# Side-chain replacements in an antibody Fv against ribosomal protein uS15

The target is the bacterial small ribosomal subunit protein uS15.

Target sequence: MLNKDTKQKIINKFSRGKGDTGSPEVQTGLLQQKIAAVAAHLAKHAKDNHTRRGLIKMVAKRRRLLNYLKSKSAGRYSTLLKEVKL

Starting Fv, numbered sequentially along each chain: VH: QVELVQSGAEVKKPGESLKISCKGSGYTSILDLYGWVRQAPGKGLEWMGIIIIGVSMIRYSPSFQGQVTISADKSISTAYLQWSSLKASDTAMYYCARAGDDLNFFVFEYWGQGTLVTVSS VL: DIALTQPASVSGSPGQSITISCTGTSSDMGDETFLSWYQQHPGKAPKLMIYEVSNRASGVSNRFSGSKSGNTASLTISGLQAEDEADYYCSSFVIDKLRFVFGGGTKLTVL

The predicted pose of the binder on its target:
Amino acid sequence: MLNKDTKQKIINKFSRGKGDTGSPEVQTGLLQQKIAAVAAHLAKHAKDNHTRRGLIKMVAKRRRLLNYLKSKSAGRYSTLLKEVKL
Amino acid sequence: QVELVQSGAEVKKPGESLKISCKGSGYTSILDLYGWVRQAPGKGLEWMGIIIIGVSMIRYSPSFQGQVTISADKSISTAYLQWSSLKASDTAMYYCARAGDDLNFFVFEYWGQGTLVTVSS
Amino acid sequence: DIALTQPASVSGSPGQSITISCTGTSSDMGDETFLSWYQQHPGKAPKLMIYEVSNRASGVSNRFSGSKSGNTASLTISGLQAEDEADYYCSSFVIDKLRFVFGGGTKLTVL
């Protein structure tokens, strides 16, 4: 789980306006950070199969959020892609 | 630009071992997914398995579980496919493929040139 | 194994449109999957054409389009050209199984 300070930095970076905690951009940003943290953990703890499955599901969820955003706004999608490259 | 370069063609006899390679270059990702795909002469594509290098995750197709070993060396961005004892029925073209960046993780965007393996006595 | 069903062959004349179907189980073609189409010319490696049902890969002509309804996906090639003559494969990544599955392939002949 991301700590509150890290979550708030991500929310601020990806927010579409004050109070935005649920937009596709914010959700994608939070998922990106969690995916990176979990992948780093798995690189050190190779036998954690349960966490591996969770990682793949988070990657799938992030892709579907991006697809949803693409269907709503090509401009927002393009902007978000610049921010989510790992 | 992502490039996948596979090791050269092999002519082997039944019972011999073999390890072929696929070296990736260009873009690197925290979640590098490589897949191996077989194509027997005149036949279609068959998925053999995948490896996600950064997290040491390997999945085999049920048809190839126990028949081959998939591995990788992250330090040189290389995936491997290995047989301990080849059979004549292993004669095929073997492709490696790599997923796109981690945002296009579930699709084989990049393909190697193929490694032809011929097993005959 | 081959888990997705495609016609063995289709044909068309230059300028026509053709459609290649790809059908599987609800498990292999349902909501928790990612569907792709690949083109393979003789002696060449496969090339990604369509990903996630309907998105064209980089550099792929807008003559290629994809769709899915229920458990059947379709690849449509409009304005058929000689260079479109190739084998075409559908593929699905099944998230819950962490597996790819491929169709048996369809040979497209341009008359």

All structures and changes in binding described here are computed, not measured.

## 1. VL E32D + VL N55E

VL E32D + VL N55E yields a binder predicted to grip the target about as firmly as the starting design. In CDR-L1, E32 only grazes target R64, whereas D32 forms a salt bridge with it. In CDR-L2, E55 turns a hydrogen bond with target K70 into a salt bridge. Surface charges must shed water to pair up, a cost that may cancel the gain. The starting design remains the current lead.

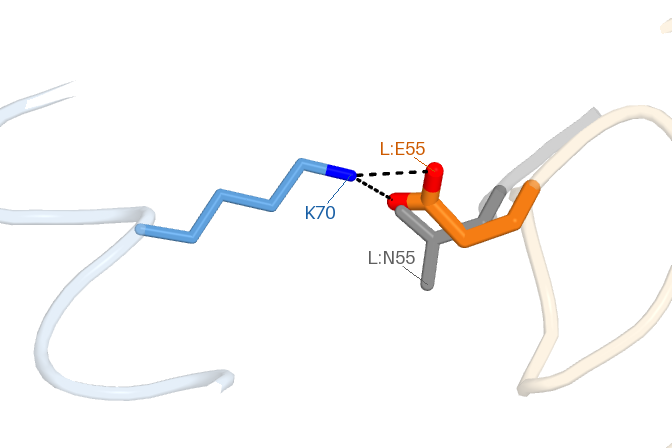
VL N55E beside target K70, with the old side chain gray, the new one orange and the target blue. The close-ups each come from a single predicted structure, whose polar contacts are dashed; the text counts only contacts that most of the models share.

## 2. VH S56R + VH F105M

One would expect the VH S56R + VH F105M mutant to bind more tightly than the current lead. In CDR-H2, R56 only brushes target A46 and R52, as serine does. In CDR-H3, F105 rests against target I56 and V59, while the flexible M105 keeps only V59. These contacts do not explain the gain, and neither replacement can be credited alone. Both are carried forward.

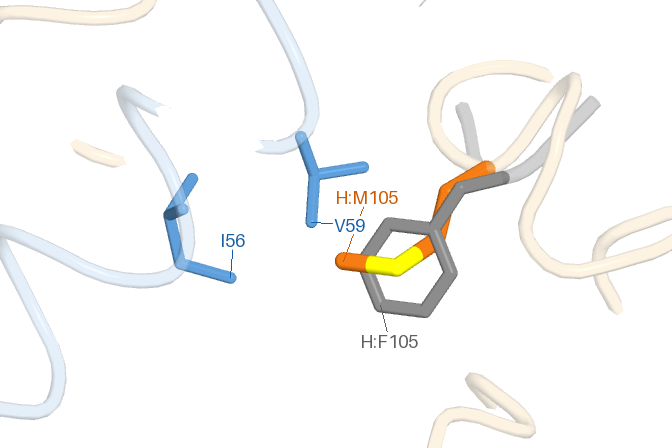
VH F105M with target I56 and V59.

## 3. VH L103D + VL L98Y

Carrying VH L103D + VL L98Y, the modelled complex appears less stable than that of the current lead. VH L103 lies against target R62, V84 and K85 and makes a backbone hydrogen bond with R63; aspartate merely packs against R63. VL Y98 keeps leucine's contacts with target R53 and I56. Burying a charge in place of a nonpolar side chain is a plausible cause, though the tyrosine may contribute. Neither is kept.

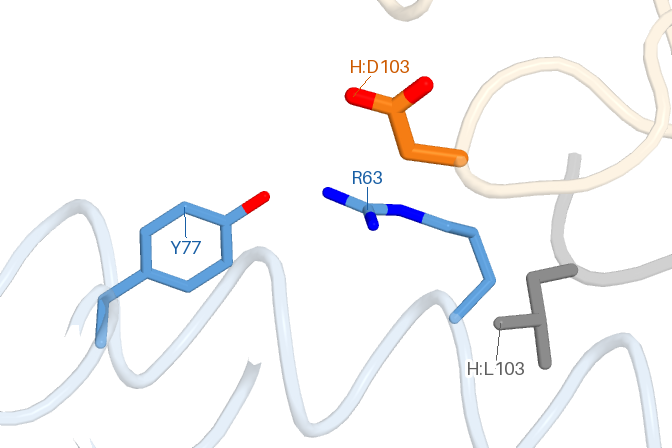
VH L103D with target R63 and Y77, the old binder overlaid on the new pose.

## 4. VL F34K

Per the model, VL F34K probably lowers affinity for the target. The CDR-L1 phenylalanine covers target A60, R63 and R64, but lysine hardly reaches the arginines. An aromatic ring can lie along an arginine side chain, whereas lysine offers no flat face and brings a like charge. The current lead keeps F34.

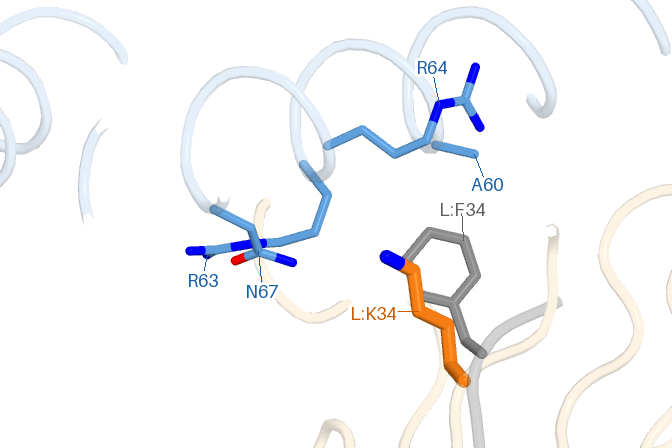
VL F34K with target A60, R63, R64 and N67.

## 5. VH D102E

With VH D102E, predicted binding stays about where it is. Either acid forms a salt bridge with target R62. The longer glutamate gives up a backbone hydrogen bond to that residue and gains packing against target L86, apparently an even trade. The current lead is unchanged.

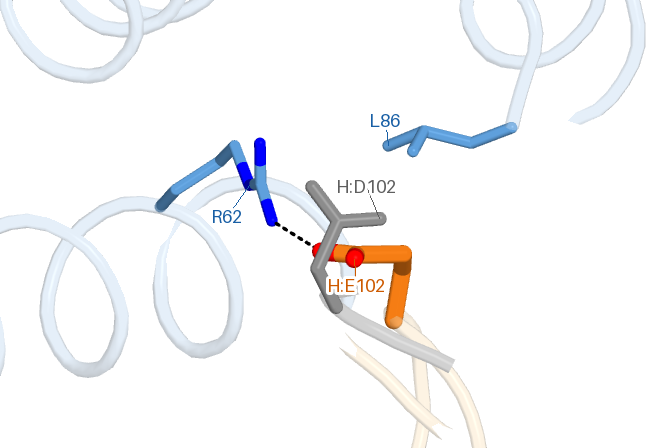
VH D102E with target R62 and L86.

## 6. VL I95V

If the binder acquires VL I95V, the complex is predicted to be more stable. Though smaller, valine preserves this CDR-L3 position's contact with target A60 and adds K57. Elsewhere, VH R56 gains a hydrogen bond to the backbone of target A43, so the trimmed side chain may let the Fv settle more closely. This mutant becomes the current lead.

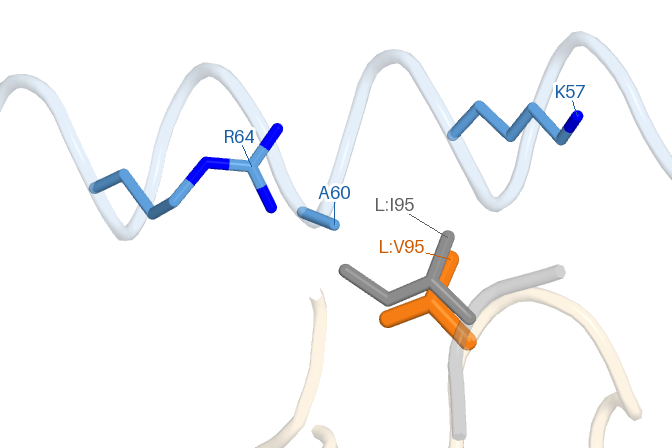
VL I95V with target K57, A60 and R64.

## 7. VH V55I + VL L98I

VH V55I + VL L98I yields a binder computed to grip the target more firmly than the current lead. Like valine, VH I55 nestles against target A39, L42 and L55, although a backbone hydrogen bond to R52 disappears. VL I98 retains target R53 and I56, and VH R56 now leans on target A46. Fuller packing of the nonpolar patch may help, but the two replacements cannot be separated. Both join the current lead.

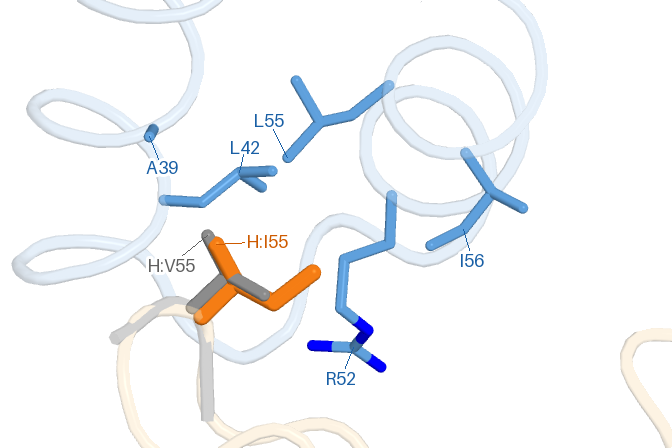
VH V55I with target A39, L42, R52, L55 and I56.

## 8. VH F106Y + VL F34V

One would expect the VH F106Y + VL F34V mutant to bind more weakly than the current lead. VH Y106 keeps the ring's contacts with target I56, V59 and A60 and adds a hydrogen bond to the I56 backbone. VL V34, however, loses target A60, R63 and R64, and the salt bridge from VL E52 to R63 goes too. Mutant 4 suggests that removing the VL ring outweighs the new polar contacts. The pair is dropped.

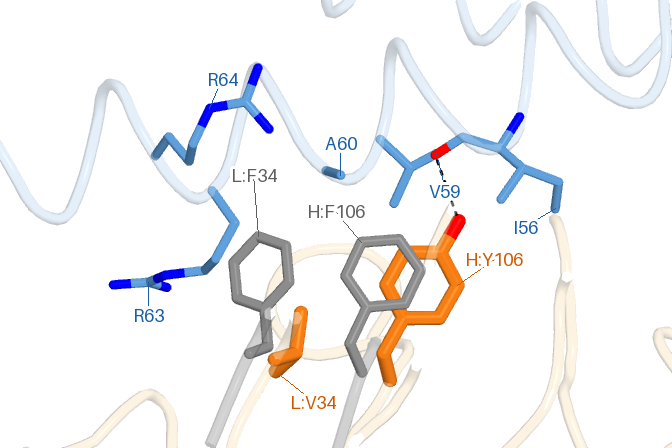
VH F106Y + VL F34V with target I56, V59, A60, R63 and R64.

## 9. VH R56F

Carrying VH R56F, the modelled complex appears about as stable as that of the current lead. Arginine bonds to the backbone of target A43 and touches A46. Phenylalanine rests on both alanines and makes a backbone hydrogen bond with target R52. Two quite different large side chains thus seem to serve similarly here, and R56 stays.

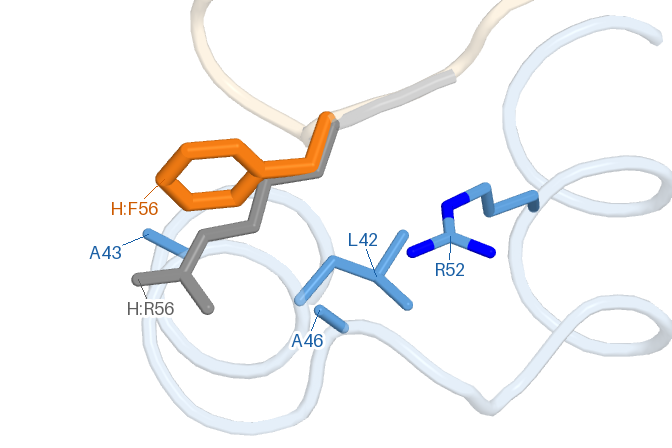
VH R56F with target L42, A43, A46 and R52.

## 10. VL F34Y + VL F93L

Per the model, VL F34Y + VL F93L probably reduces affinity. Of target A60, R63 and R64, VL Y34 holds only R63. In CDR-L3, L93 lacks the phenylalanine's contact with target I56. Both positions lose packing, so either the added hydroxyl or the missing ring could be responsible. The current lead keeps both phenylalanines.

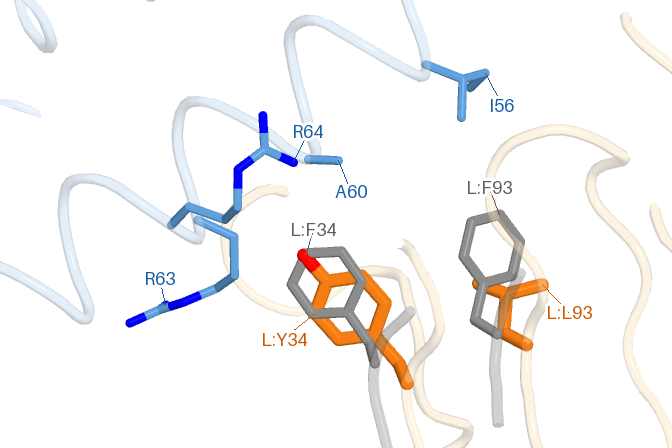
VL F34Y + VL F93L with target I56, A60, R63 and R64.

## 11. VH L31I + VH R56S

With VH L31I + VH R56S, predicted binding goes down. In CDR-H1, either side chain only skims target A39, L55 and V59, with isoleucine also near I35. VH S56 makes a backbone hydrogen bond with target R52 but gives up A43 and A46. Since arginine and phenylalanine both reach those alanines, serine may be too short, though an effect of I31 cannot be excluded. Neither is adopted.

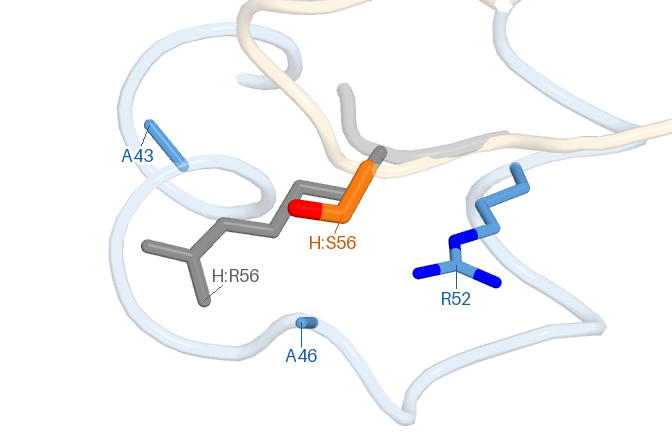
VH R56S with target A43, A46 and R52.

## 12. VL E32Q + VL I98W

If the binder acquires VL E32Q + VL I98W, the complex is expected to be far less stable. In the current lead, VL E32 forms a salt bridge with target R64, while neutral glutamine makes no lasting contact. VL W98 still meets target R53 but loses I56, perhaps because it is too bulky to sit as isoleucine does. Lost charge and poorer fit may both matter, and the pair is discarded.

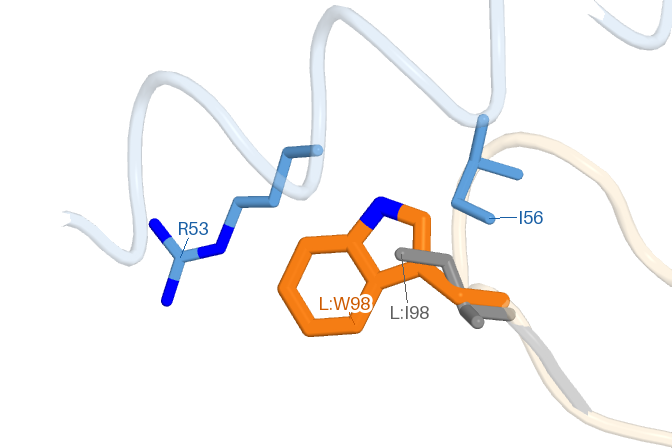
VL I98W with target R53 and I56.

## 13. VL F93P

VL F93P yields a binder predicted to hold the target less firmly than the current lead. Proline loses the ring's contact with target I56, and the salt bridge between VL E32 and target R64 also disappears. VH M105 picks up target I56, apparently without making up the difference. Proline's constrained backbone may also disturb CDR-L3. F93 is retained.

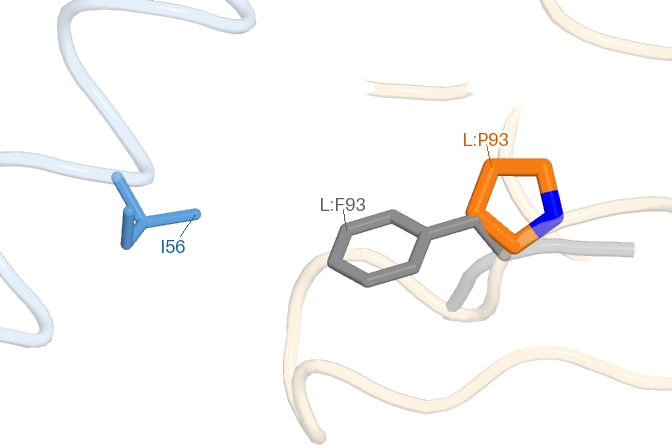
VL F93P with target I56.

## 14. VH F106K + VL E52D

One would expect the VH F106K + VL E52D mutant to bind far more weakly than the current lead. VH F106 spans target I56, V59 and A60, whereas lysine finds no stable partner. VL D52 keeps the salt bridge to target R63, trading packing against R63 and N67 for a hydrogen bond to N67. The lysine is the likelier cause, as it vacates a nonpolar patch and adds positive charge near a basic helix. Neither is carried forward.

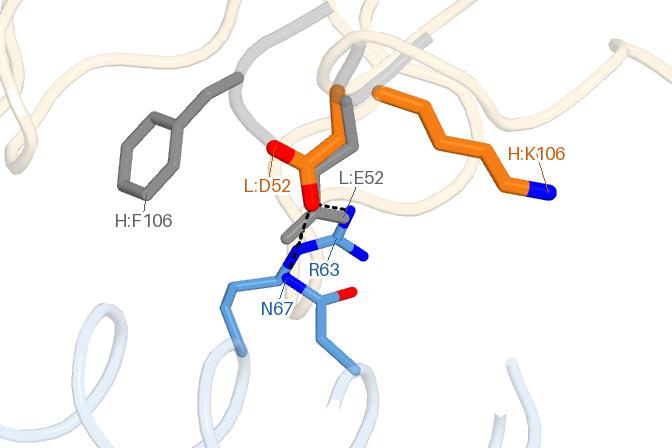
VH F106K + VL E52D with target R63 and N67, the old binder overlaid on the new pose.

## 15. VH L31G

Carrying VH L31G, the computed complex appears less stable than that of the current lead. Leucine has only glancing contact with target A39, L55 and V59, and glycine has none that persists. VH R56 also slips off target A46. Such light contacts hardly explain the result; leucine may support the neighbouring loops, or glycine may loosen CDR-H1. L31 stays.

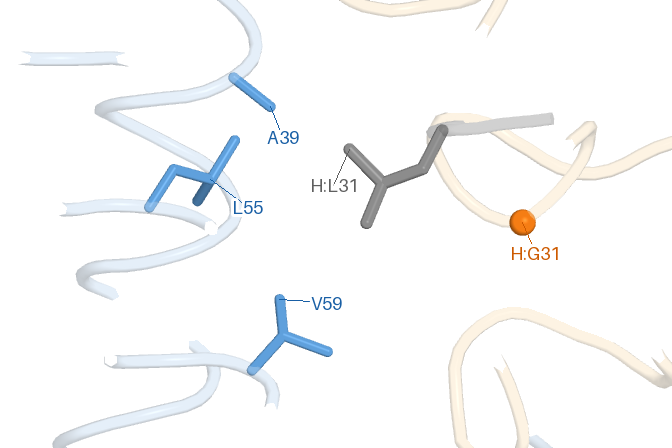
VH L31G with target A39, L55 and V59.

## 16. VH I55Q

Per the model, VH I55Q probably lowers affinity sharply. Glutamine keeps target L55 and makes a backbone hydrogen bond with R52, but loses A39 and L42. Next door, VH R56 lets go of target A43 and A46. A polar amide seems poorly suited to this hydrophobic patch, and the current lead stands.

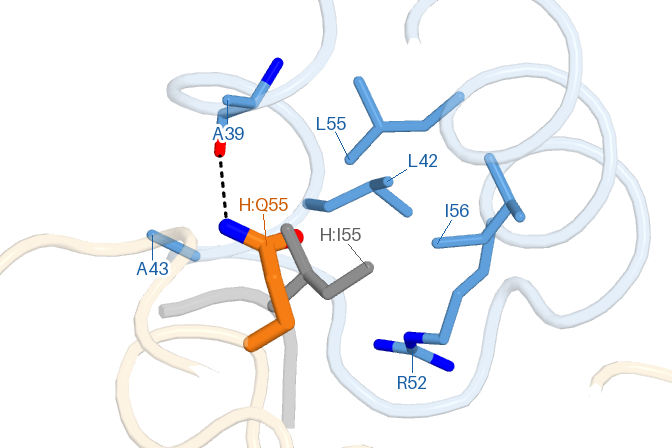
VH I55Q with target A39, L42, A43, R52, L55 and I56.

## 17. VH I55R

With VH I55R, predicted binding falls steeply. The mutant cannot be placed reliably on the target, so its contacts cannot be interpreted. A long, charged side chain presumably fits badly where isoleucine meets target A39, L42 and L55. The replacement is not kept.

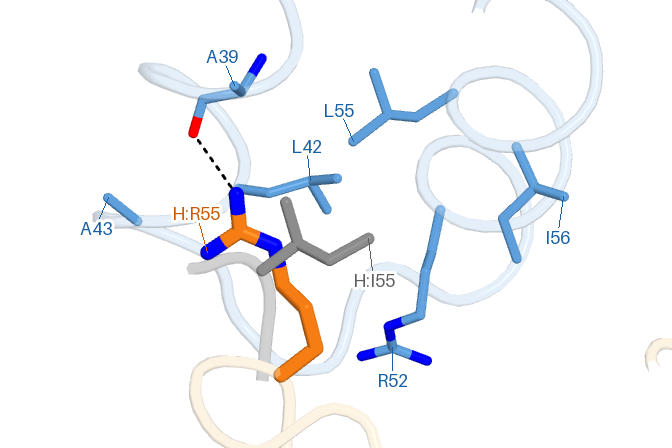
VH I55R with target A39, L42, A43, R52, L55 and I56.

## The resulting design

The best design overall is mutant 7, predicted to bind far more tightly than the start, with a confidently modelled interface. It carries VH V55I + VH S56R + VH F105M + VL I95V + VL L98I.

Final Fv: VH: QVELVQSGAEVKKPGESLKISCKGSGYTSILDLYGWVRQAPGKGLEWMGIIIIGIRMIRYSPSFQGQVTISADKSISTAYLQWSSLKASDTAMYYCARAGDDLNMFVFEYWGQGTLVTVSS VL: DIALTQPASVSGSPGQSITISCTGTSSDMGDETFLSWYQQHPGKAPKLMIYEVSNRASGVSNRFSGSKSGNTASLTISGLQAEDEADYYCSSFVVDKIRFVFGGGTKLTVL

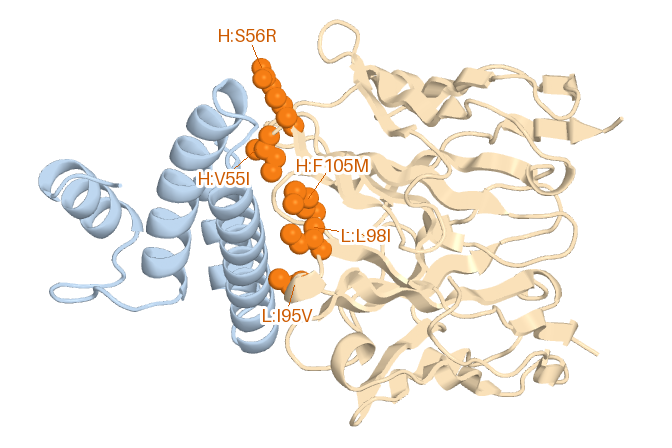
The whole final complex, with the target pale blue, the binder pale orange and side chains that differ from the start as orange spheres.

## What this target wants from a binder

The predictions favor nonpolar packing along the target's helices. VH 55 calls for a branched hydrophobic residue, such as isoleucine, against target A39, L42 and L55. Phenylalanines suit VH 106, over target I56, V59 and A60; VL 34, over target A60, R63 and R64; and VL 93, beside target I56. Aliphatic residues complete the fit: valine at VL 95, isoleucine at VL 98, leucine at VH 31 and VH 103, and methionine at VH 105. VH 56 appears to need enough reach for target A43 and A46, which arginine and phenylalanine both supply. The preferences at VH 103, 105 and 106 and VL 98 rest on paired replacements and are less certain.

Around this core, the favored design sets acids against basic residues: VL E32 with target R64, VL E52 with target R63, and VH D101 with target K85. The further salt bridges tried in mutant 1 bring no clear predicted gain. The predictions argue against putting charged or polar side chains in the hydrophobic positions, removing the rings at VL 34, VL 93 or VH 106, and using glycine at VH 31; a very bulky residue at VL 98 is also suspect.